Side-chain swaps in a minibinder against a DUF4440 protein

A strand phenylalanine, approached by a strand, a loop and two helices of the binder, is the landmark of this site on a DUF4440 domain-containing protein from Lactobacillaceae. All structures and binding outcomes here are computed predictions, and none comes from an experiment.

Target sequence: MATKINEEERVASVVRQQVKGMIDGDLNILYKVIAPEATFVHITGTTQSKNEWLKQIKMGRMHYFGSKEKLMQVVVNEDTAQVISRNELDARIYGFRNTWPLQSRTELKKNNNQWQITKSQASMY

Starting minibinder, 65 residues: QDPDDELIAVVELPSGDEVKRYRNPNGTLDVRAKSKSAMLYVYSIAQKNQPKDGDELLAAVRREQ

Structure prediction before any mutation:
Amino acid sequence: MATKINEEERVASVVRQQVKGMIDGDLNILYKVIAPEATFVHITGTTQSKNEWLKQIKMGRMHYFGSKEKLMQVVVNEDTAQVISRNELDARIYGFRNTWPLQSRTELKKNNNQWQITKSQASMY
Amino acid sequence: QDPDDELIAVVELPSGDEVKRYRNPNGTLDVRAKSKSAMLYVYSIAQKNQPKDGDELLAAVRREQ
């Protein structure tokens, strides 16, 4: 059985893989680390399903150029986890490009010994 | 914002913040804003209107004013 510290590192790795997948445009890794039931809440409060969110990246409506991680706080409780992360994210959204100071509250669930994102809620910090 | 980008247009928001439109050297057009309030304002307009590019986004920004 993995230790609590090992599980925190695994959860942090999944969140970092999401960010890297966004920057690389790697839809395969994004599909893998995001649970089918996942929801994404944007800074406006608008909610998207996994498929809706991935479609925005696939179509180029959301395009990511780089990220600077400013915070990664992980809490693991058995097969669930919560992450508070902050990234300075260089992104173009519908032709609107900025370095976005985004805080994400990410919820994860462990299924078949793999952590997957079940909710991502963004705000600006 | 790359110093080689060409500033094409400036739109002043009701808050006094500026939204700037740039042409990158590769021909791509970007709209940028620096303040948190301007970023949220423009982002909400972008989500509502789902513009195809920076031209449509800036047109939508102007219509909302």

That phenylalanine is target F96. The binder's third strand pairs with the backbone on either side of it, at target G95 and R97, while its first helix lies across target I43, T44, I93, Y94, W100 and M124. Each variant is compared with the parent sequence, meaning the best design so far, and only a predicted gain carries its swaps forward. Swaps always name binder residues.

1. Q: What does A38Y do in the first helix? A: It brings a large predicted loss. Binder A38 only grazes target F96, and with tyrosine there the complex cannot be modelled reliably. The ring may be too big for the space.

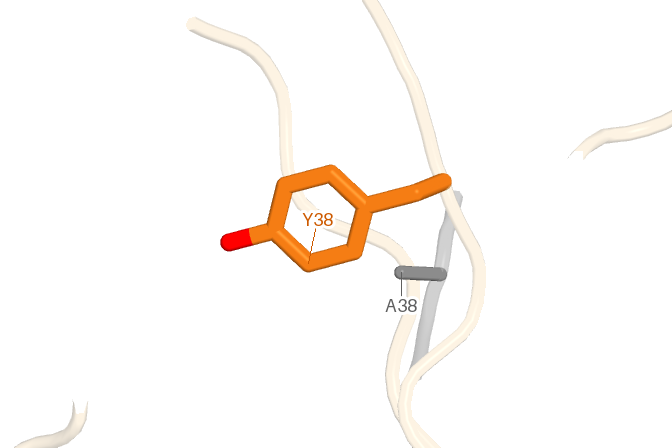
A38Y is laid onto the earlier pose, old side chain gray and new orange, with no target residue (blue in other close-ups) near enough to draw. Only one of the repeated predictions is pictured each time, with dashes for its possible hydrogen bonds; the description keeps to bonds found in a majority of the models.

2. Q: How does K48R fare, farther along that helix? A: Predicted binding is essentially unchanged. Neither lysine nor arginine keeps a lasting contact with the target, which probably explains the indifference.

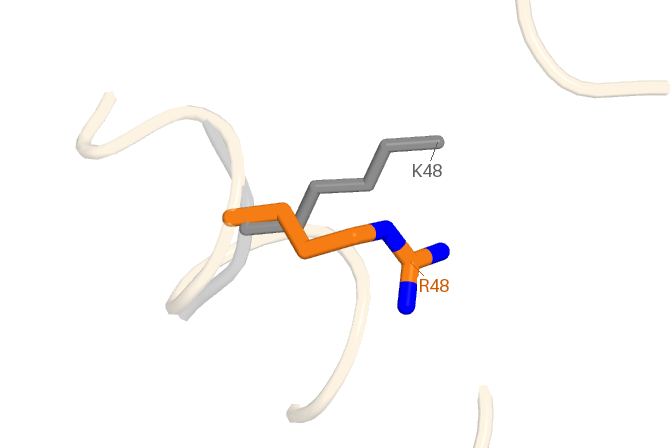
K48R is shown with no target residue close enough to draw.

3. Q: What follows from M39L, V42A and Q47E together? A: This variant is expected to be a weaker binder. Binder L39 keeps methionine's contacts with target N98, W100 and M124 and adds F96, A42 still meets F96, and E47 retains the hydrogen bonds to target T44 and T46. Elsewhere, binder Q50 gains a hydrogen bond to target R61, and binder R32 leaves target R97. Branching at 39, lost bulk at 42 or charge at 47 could each be responsible.

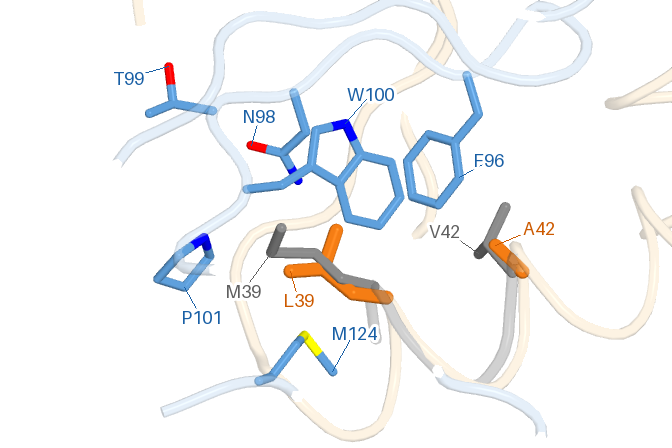
M39L and V42A are shown with target F96, N98, W100 and M124.

4. Q: What about Q47I alone? A: The result is a predicted gain, and I47 enters the parent sequence. Glutamine hydrogen-bonds to target T44 and T46, whereas isoleucine rests against target H42, T46 and Y94. Binder Q50 also picks up a backbone hydrogen bond with target R61. Exposed hydrogen bonds compete with water, so nonpolar contact with these rings is plausibly worth more.

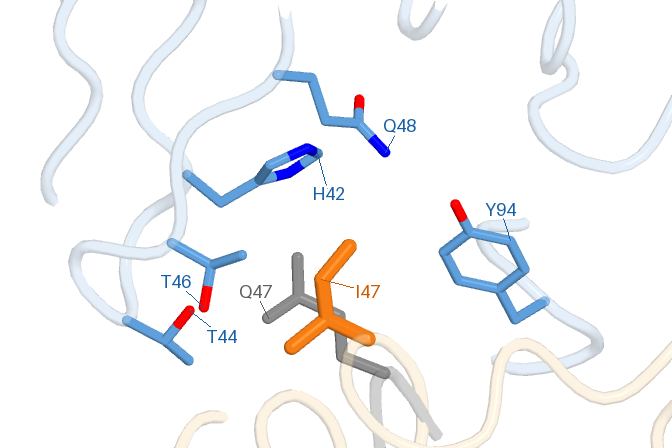
Q47I is shown with target H42, T44, T46 and Y94.

5. Q: What happens with D30N in the third strand? A: The prediction stays about level. Aspartate forms salt bridges with target R92 and R97; asparagine gives them up but still lies against R97. The charge appears dispensable.

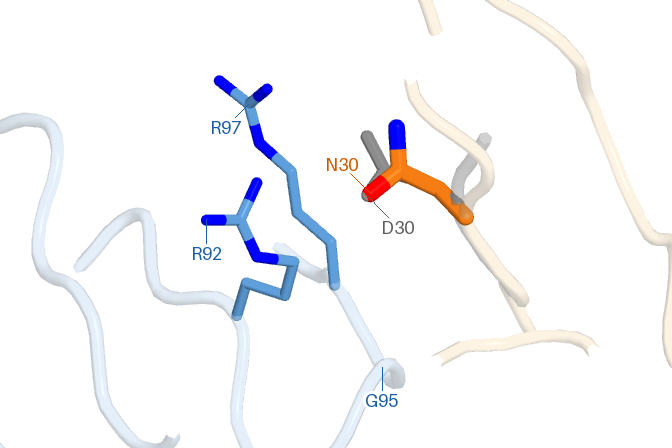
D30N appears beside target R92, G95 and R97.

6. Q: How do A46M, Q50Y and D53R work in combination? A: A much weaker binder is expected. Binder M46 extends alanine's contact with target Y94 to I93 and F96. Y50 stays against Y94 but loses the backbone hydrogen bond with target R61, and R53 remains marginal. Target F96 also gains binder M39 as a neighbour and loses binder Y43. Crowding is possible, but no single swap can be blamed.

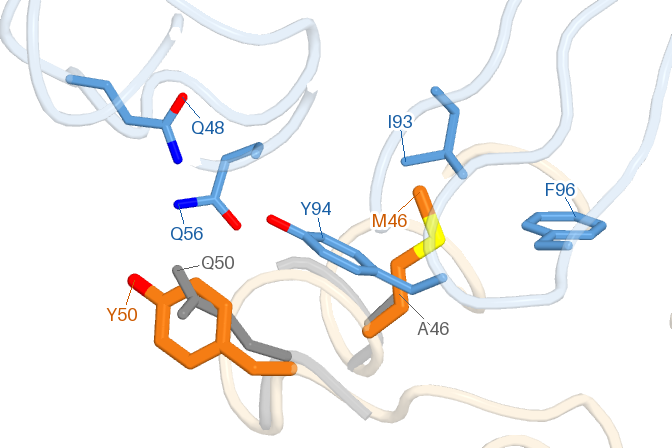
A46M and Q50Y are shown with target I93, Y94 and F96.

7. Q: What does P51S do in the loop after the first helix? A: It makes little predicted difference. Proline's contact with target Y94 becomes a hydrogen bond from serine to that residue's backbone, perhaps an even trade.

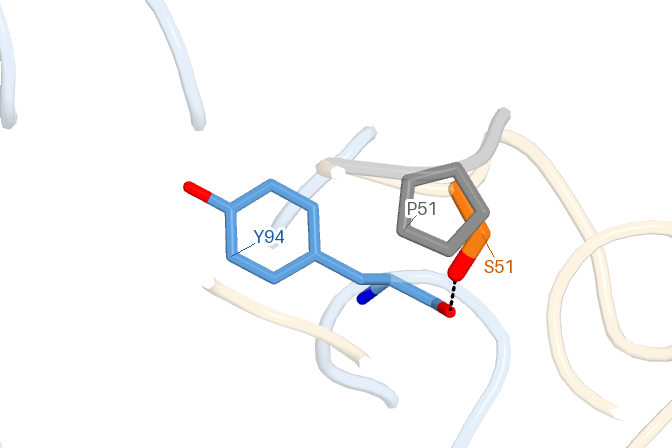
P51S is shown next to target Y94.

8. Q: And D53H, in the same loop? A: Expected binding hardly moves. Aspartate and histidine alike only brush target Y94 and G95, so there seems to be little interaction to alter.

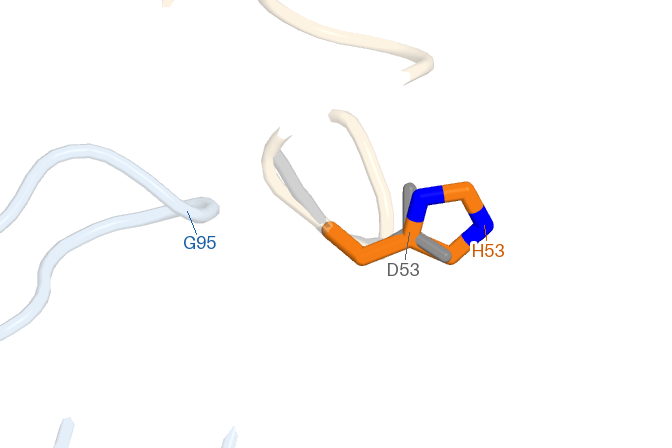
D53H appears with target G95.

9. Q: What is the effect of M39N? A: The predicted loss is large. Methionine nestles among target N98, W100 and M124, while the asparagine variant has no dependable modelled placement. A short polar amide probably cannot cover this largely nonpolar patch as a long, flexible side chain does.

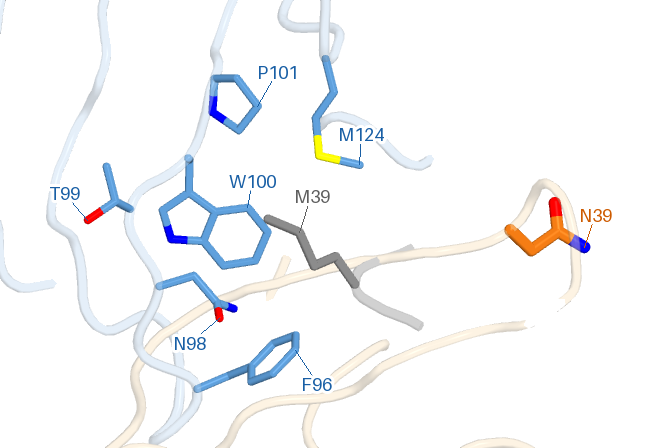
M39N is laid onto the earlier pose with target F96, N98, W100 and M124.

10. Q: How does Q50M compare with the parent sequence? A: The two are predicted to bind about equally. Methionine preserves the contact with target Y94 and the backbone hydrogen bond with R61, and also reaches target Q56. Glutamine's amide seems unnecessary here.

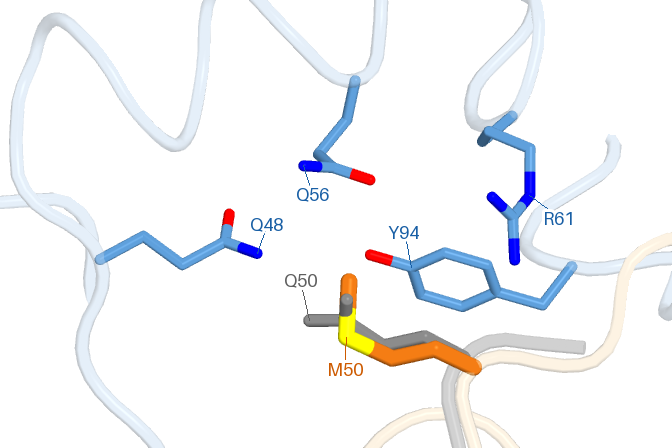
Q50M is shown with target Q56, R61 and Y94.

11. Q: What comes of K36P, near the start of the first helix? A: There is no clear predicted change. Lysine touches target M124 and hydrogen-bonds to the backbone of Y125, while proline merely skims M124. Proline is often comfortable in a helix's first turn, which may offset the lost contacts.

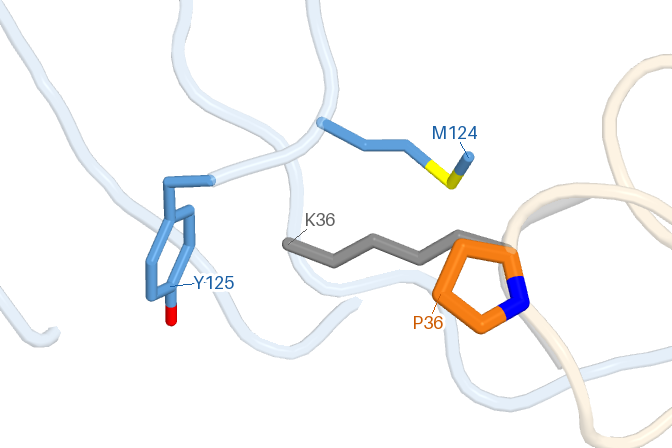
K36P appears beside target M124 and Y125.

12. Q: Where do A46Y, I47R and K52Q lead together? A: They give a large predicted loss. The binder shifts, and Y46 trades alanine's contact with target Y94 for T44, F96 and a hydrogen bond to the I93 backbone. R47 loses isoleucine's hold on target H42, T46 and Y94, while position 52 stays peripheral. Despite some new contacts elsewhere, binder D30 loses its salt bridge to target R97, and binder A33 its backbone hydrogen bond to N98. Bulk at 46 or charge at 47 may force the move, but neither is tested alone.

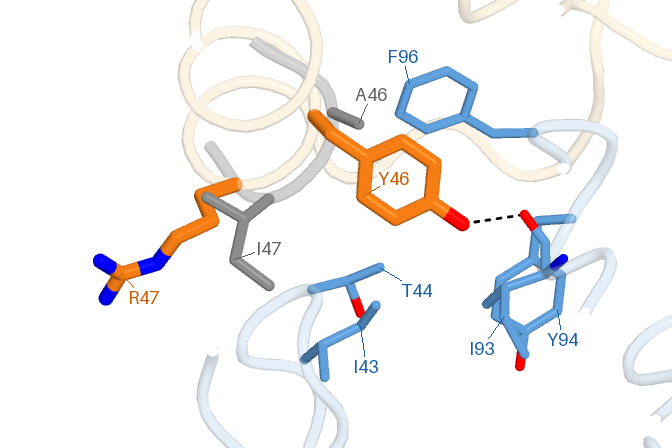
A46Y and I47R are shown with target I43, T44, I93, Y94 and F96, the old binder laid onto the new pose.

13. Q: What does L57F do in the second helix? A: The variant is expected to be a far weaker binder. Either side chain contacts target F96, but with phenylalanine, binder Y43 leaves that ring, binder M39 meets it, and binder Q50 loses its backbone hydrogen bond with target R61. Variant 6 shows the same rearrangement, suggesting that the added bulk unsettles the first helix.

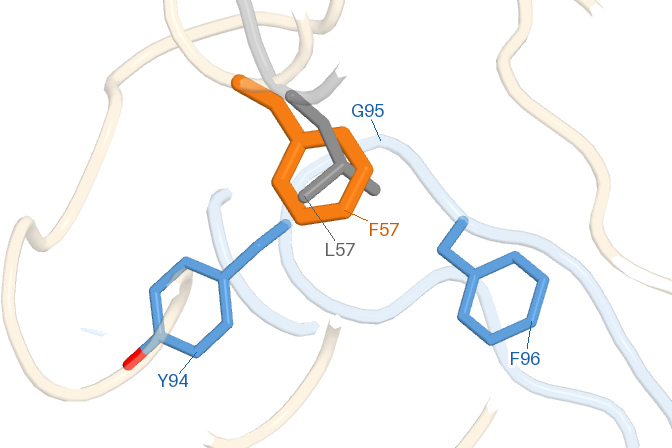
L57F is shown with target Y94, G95 and F96.

14. Q: How does A33S fare, just after the third strand? A: It yields a predicted gain, and S33 joins I47 in the parent sequence. Like alanine, serine touches target F96 and makes a backbone hydrogen bond with N98. Binder M39 now reaches F96, but that also happens in losing variants, so the contacts do not explain the gain.

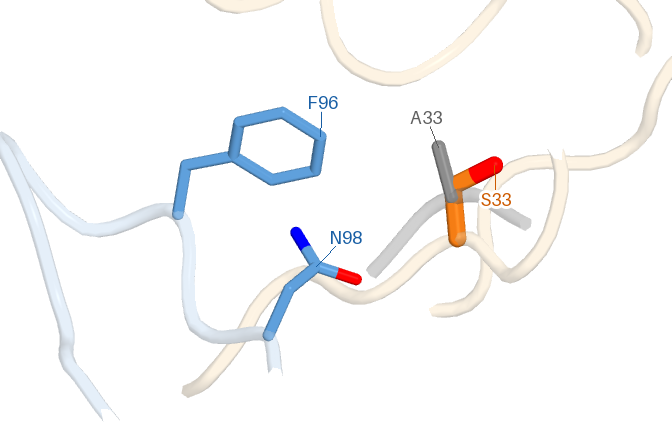
A33S appears with target F96 and N98.

15. Q: What happens with D30Y? A: A weaker binder is expected. Tyrosine stays against target R97 without aspartate's salt bridges to R92 and R97, and binder R32 no longer rests on R97. Since D30N sheds the charge at no evident cost, the ring's bulk is the likelier cause.

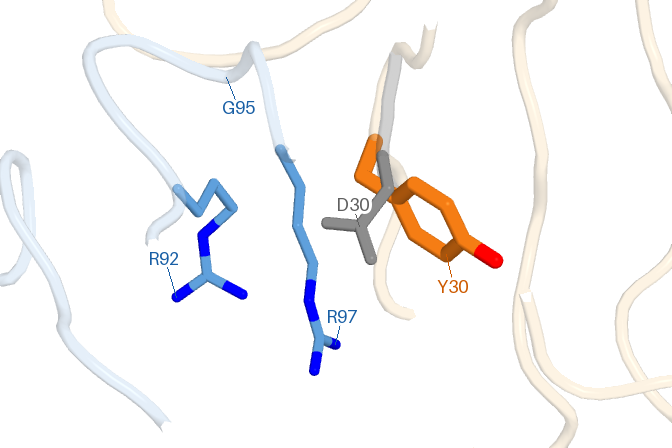
D30Y is shown beside target R92, G95 and R97.

16. Q: And K36V? A: This swap is a predicted loss. Valine contacts target M124 but gives up lysine's hydrogen bond to the Y125 backbone. Proline is tolerated without that bond, so the explanation may lie in valine's branched shape, which suits helices poorly.

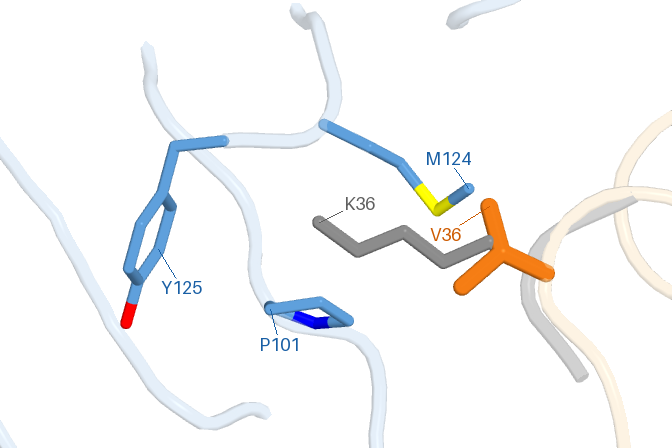
K36V is shown with target P101, M124 and Y125.

17. Q: What results from L29K, A46L and Q50L together? A: The variant is expected to be a stronger binder and becomes the parent sequence. Binder L46 spans target I93, Y94 and F96, where alanine meets only Y94. L50 lies against Y94 without glutamine's hydrogen bond, K29 loses a faint contact with target G95, and binder I47 leaves Y94. Better nonpolar filling at 46 is plausible, but M46 reaches the same residues in a losing variant, and the credit belongs to the set.

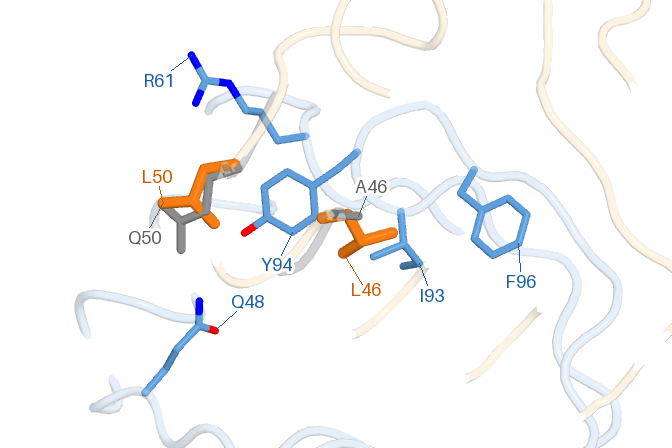
A46L and Q50L appear with target R61, I93, Y94 and F96.

The best design overall carries L29K, A33S, A46L, Q47I and Q50L. Its interface is modelled with confidence, and it is expected to be a much stronger binder than the starting design.

Final sequence: QDPDDELIAVVELPSGDEVKRYRNPNGTKDVRSKSKSAMLYVYSILIKNLPKDGDELLAAVRREQ

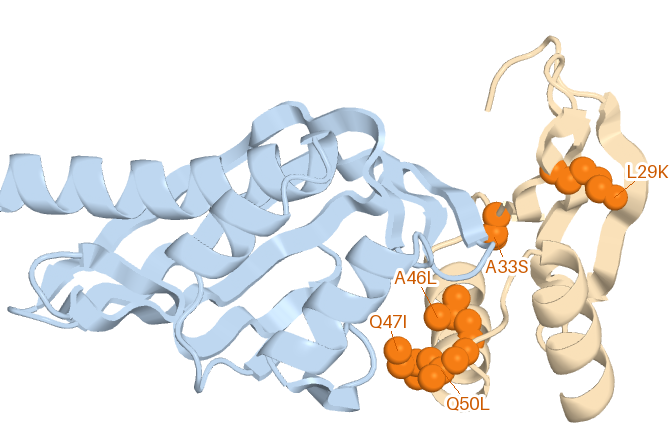
The whole final complex is shown with the target pale blue, the binder pale orange and the side chains that differ from the start as orange spheres.

So what does this target want? The predictions favor a backbone-paired strand beside a mostly nonpolar face. Binder V31 pairs with target G95 and R97, and joins S33, M39, V42, L46 and L57 around target F96. Binder Y43 hydrogen-bonds to target H42 and lies among I43, T44, I93 and W100, although no swap tests it. Within the binder, the favored choices are a small serine at 33, a long nonpolar methionine at 39, isoleucine over glutamine at 47, and leucines at 46 and 50, supported only as a set with K29.

Binder positions 48, 51 and 53 tolerate the single swaps tried, and position 30 accepts aspartate or asparagine. The predictions disfavor asparagine at 39, valine at 36 and, most consistently, a new phenylalanine or tyrosine: alone at 30, 38 or 57, and in combination with other swaps at 46 or 50.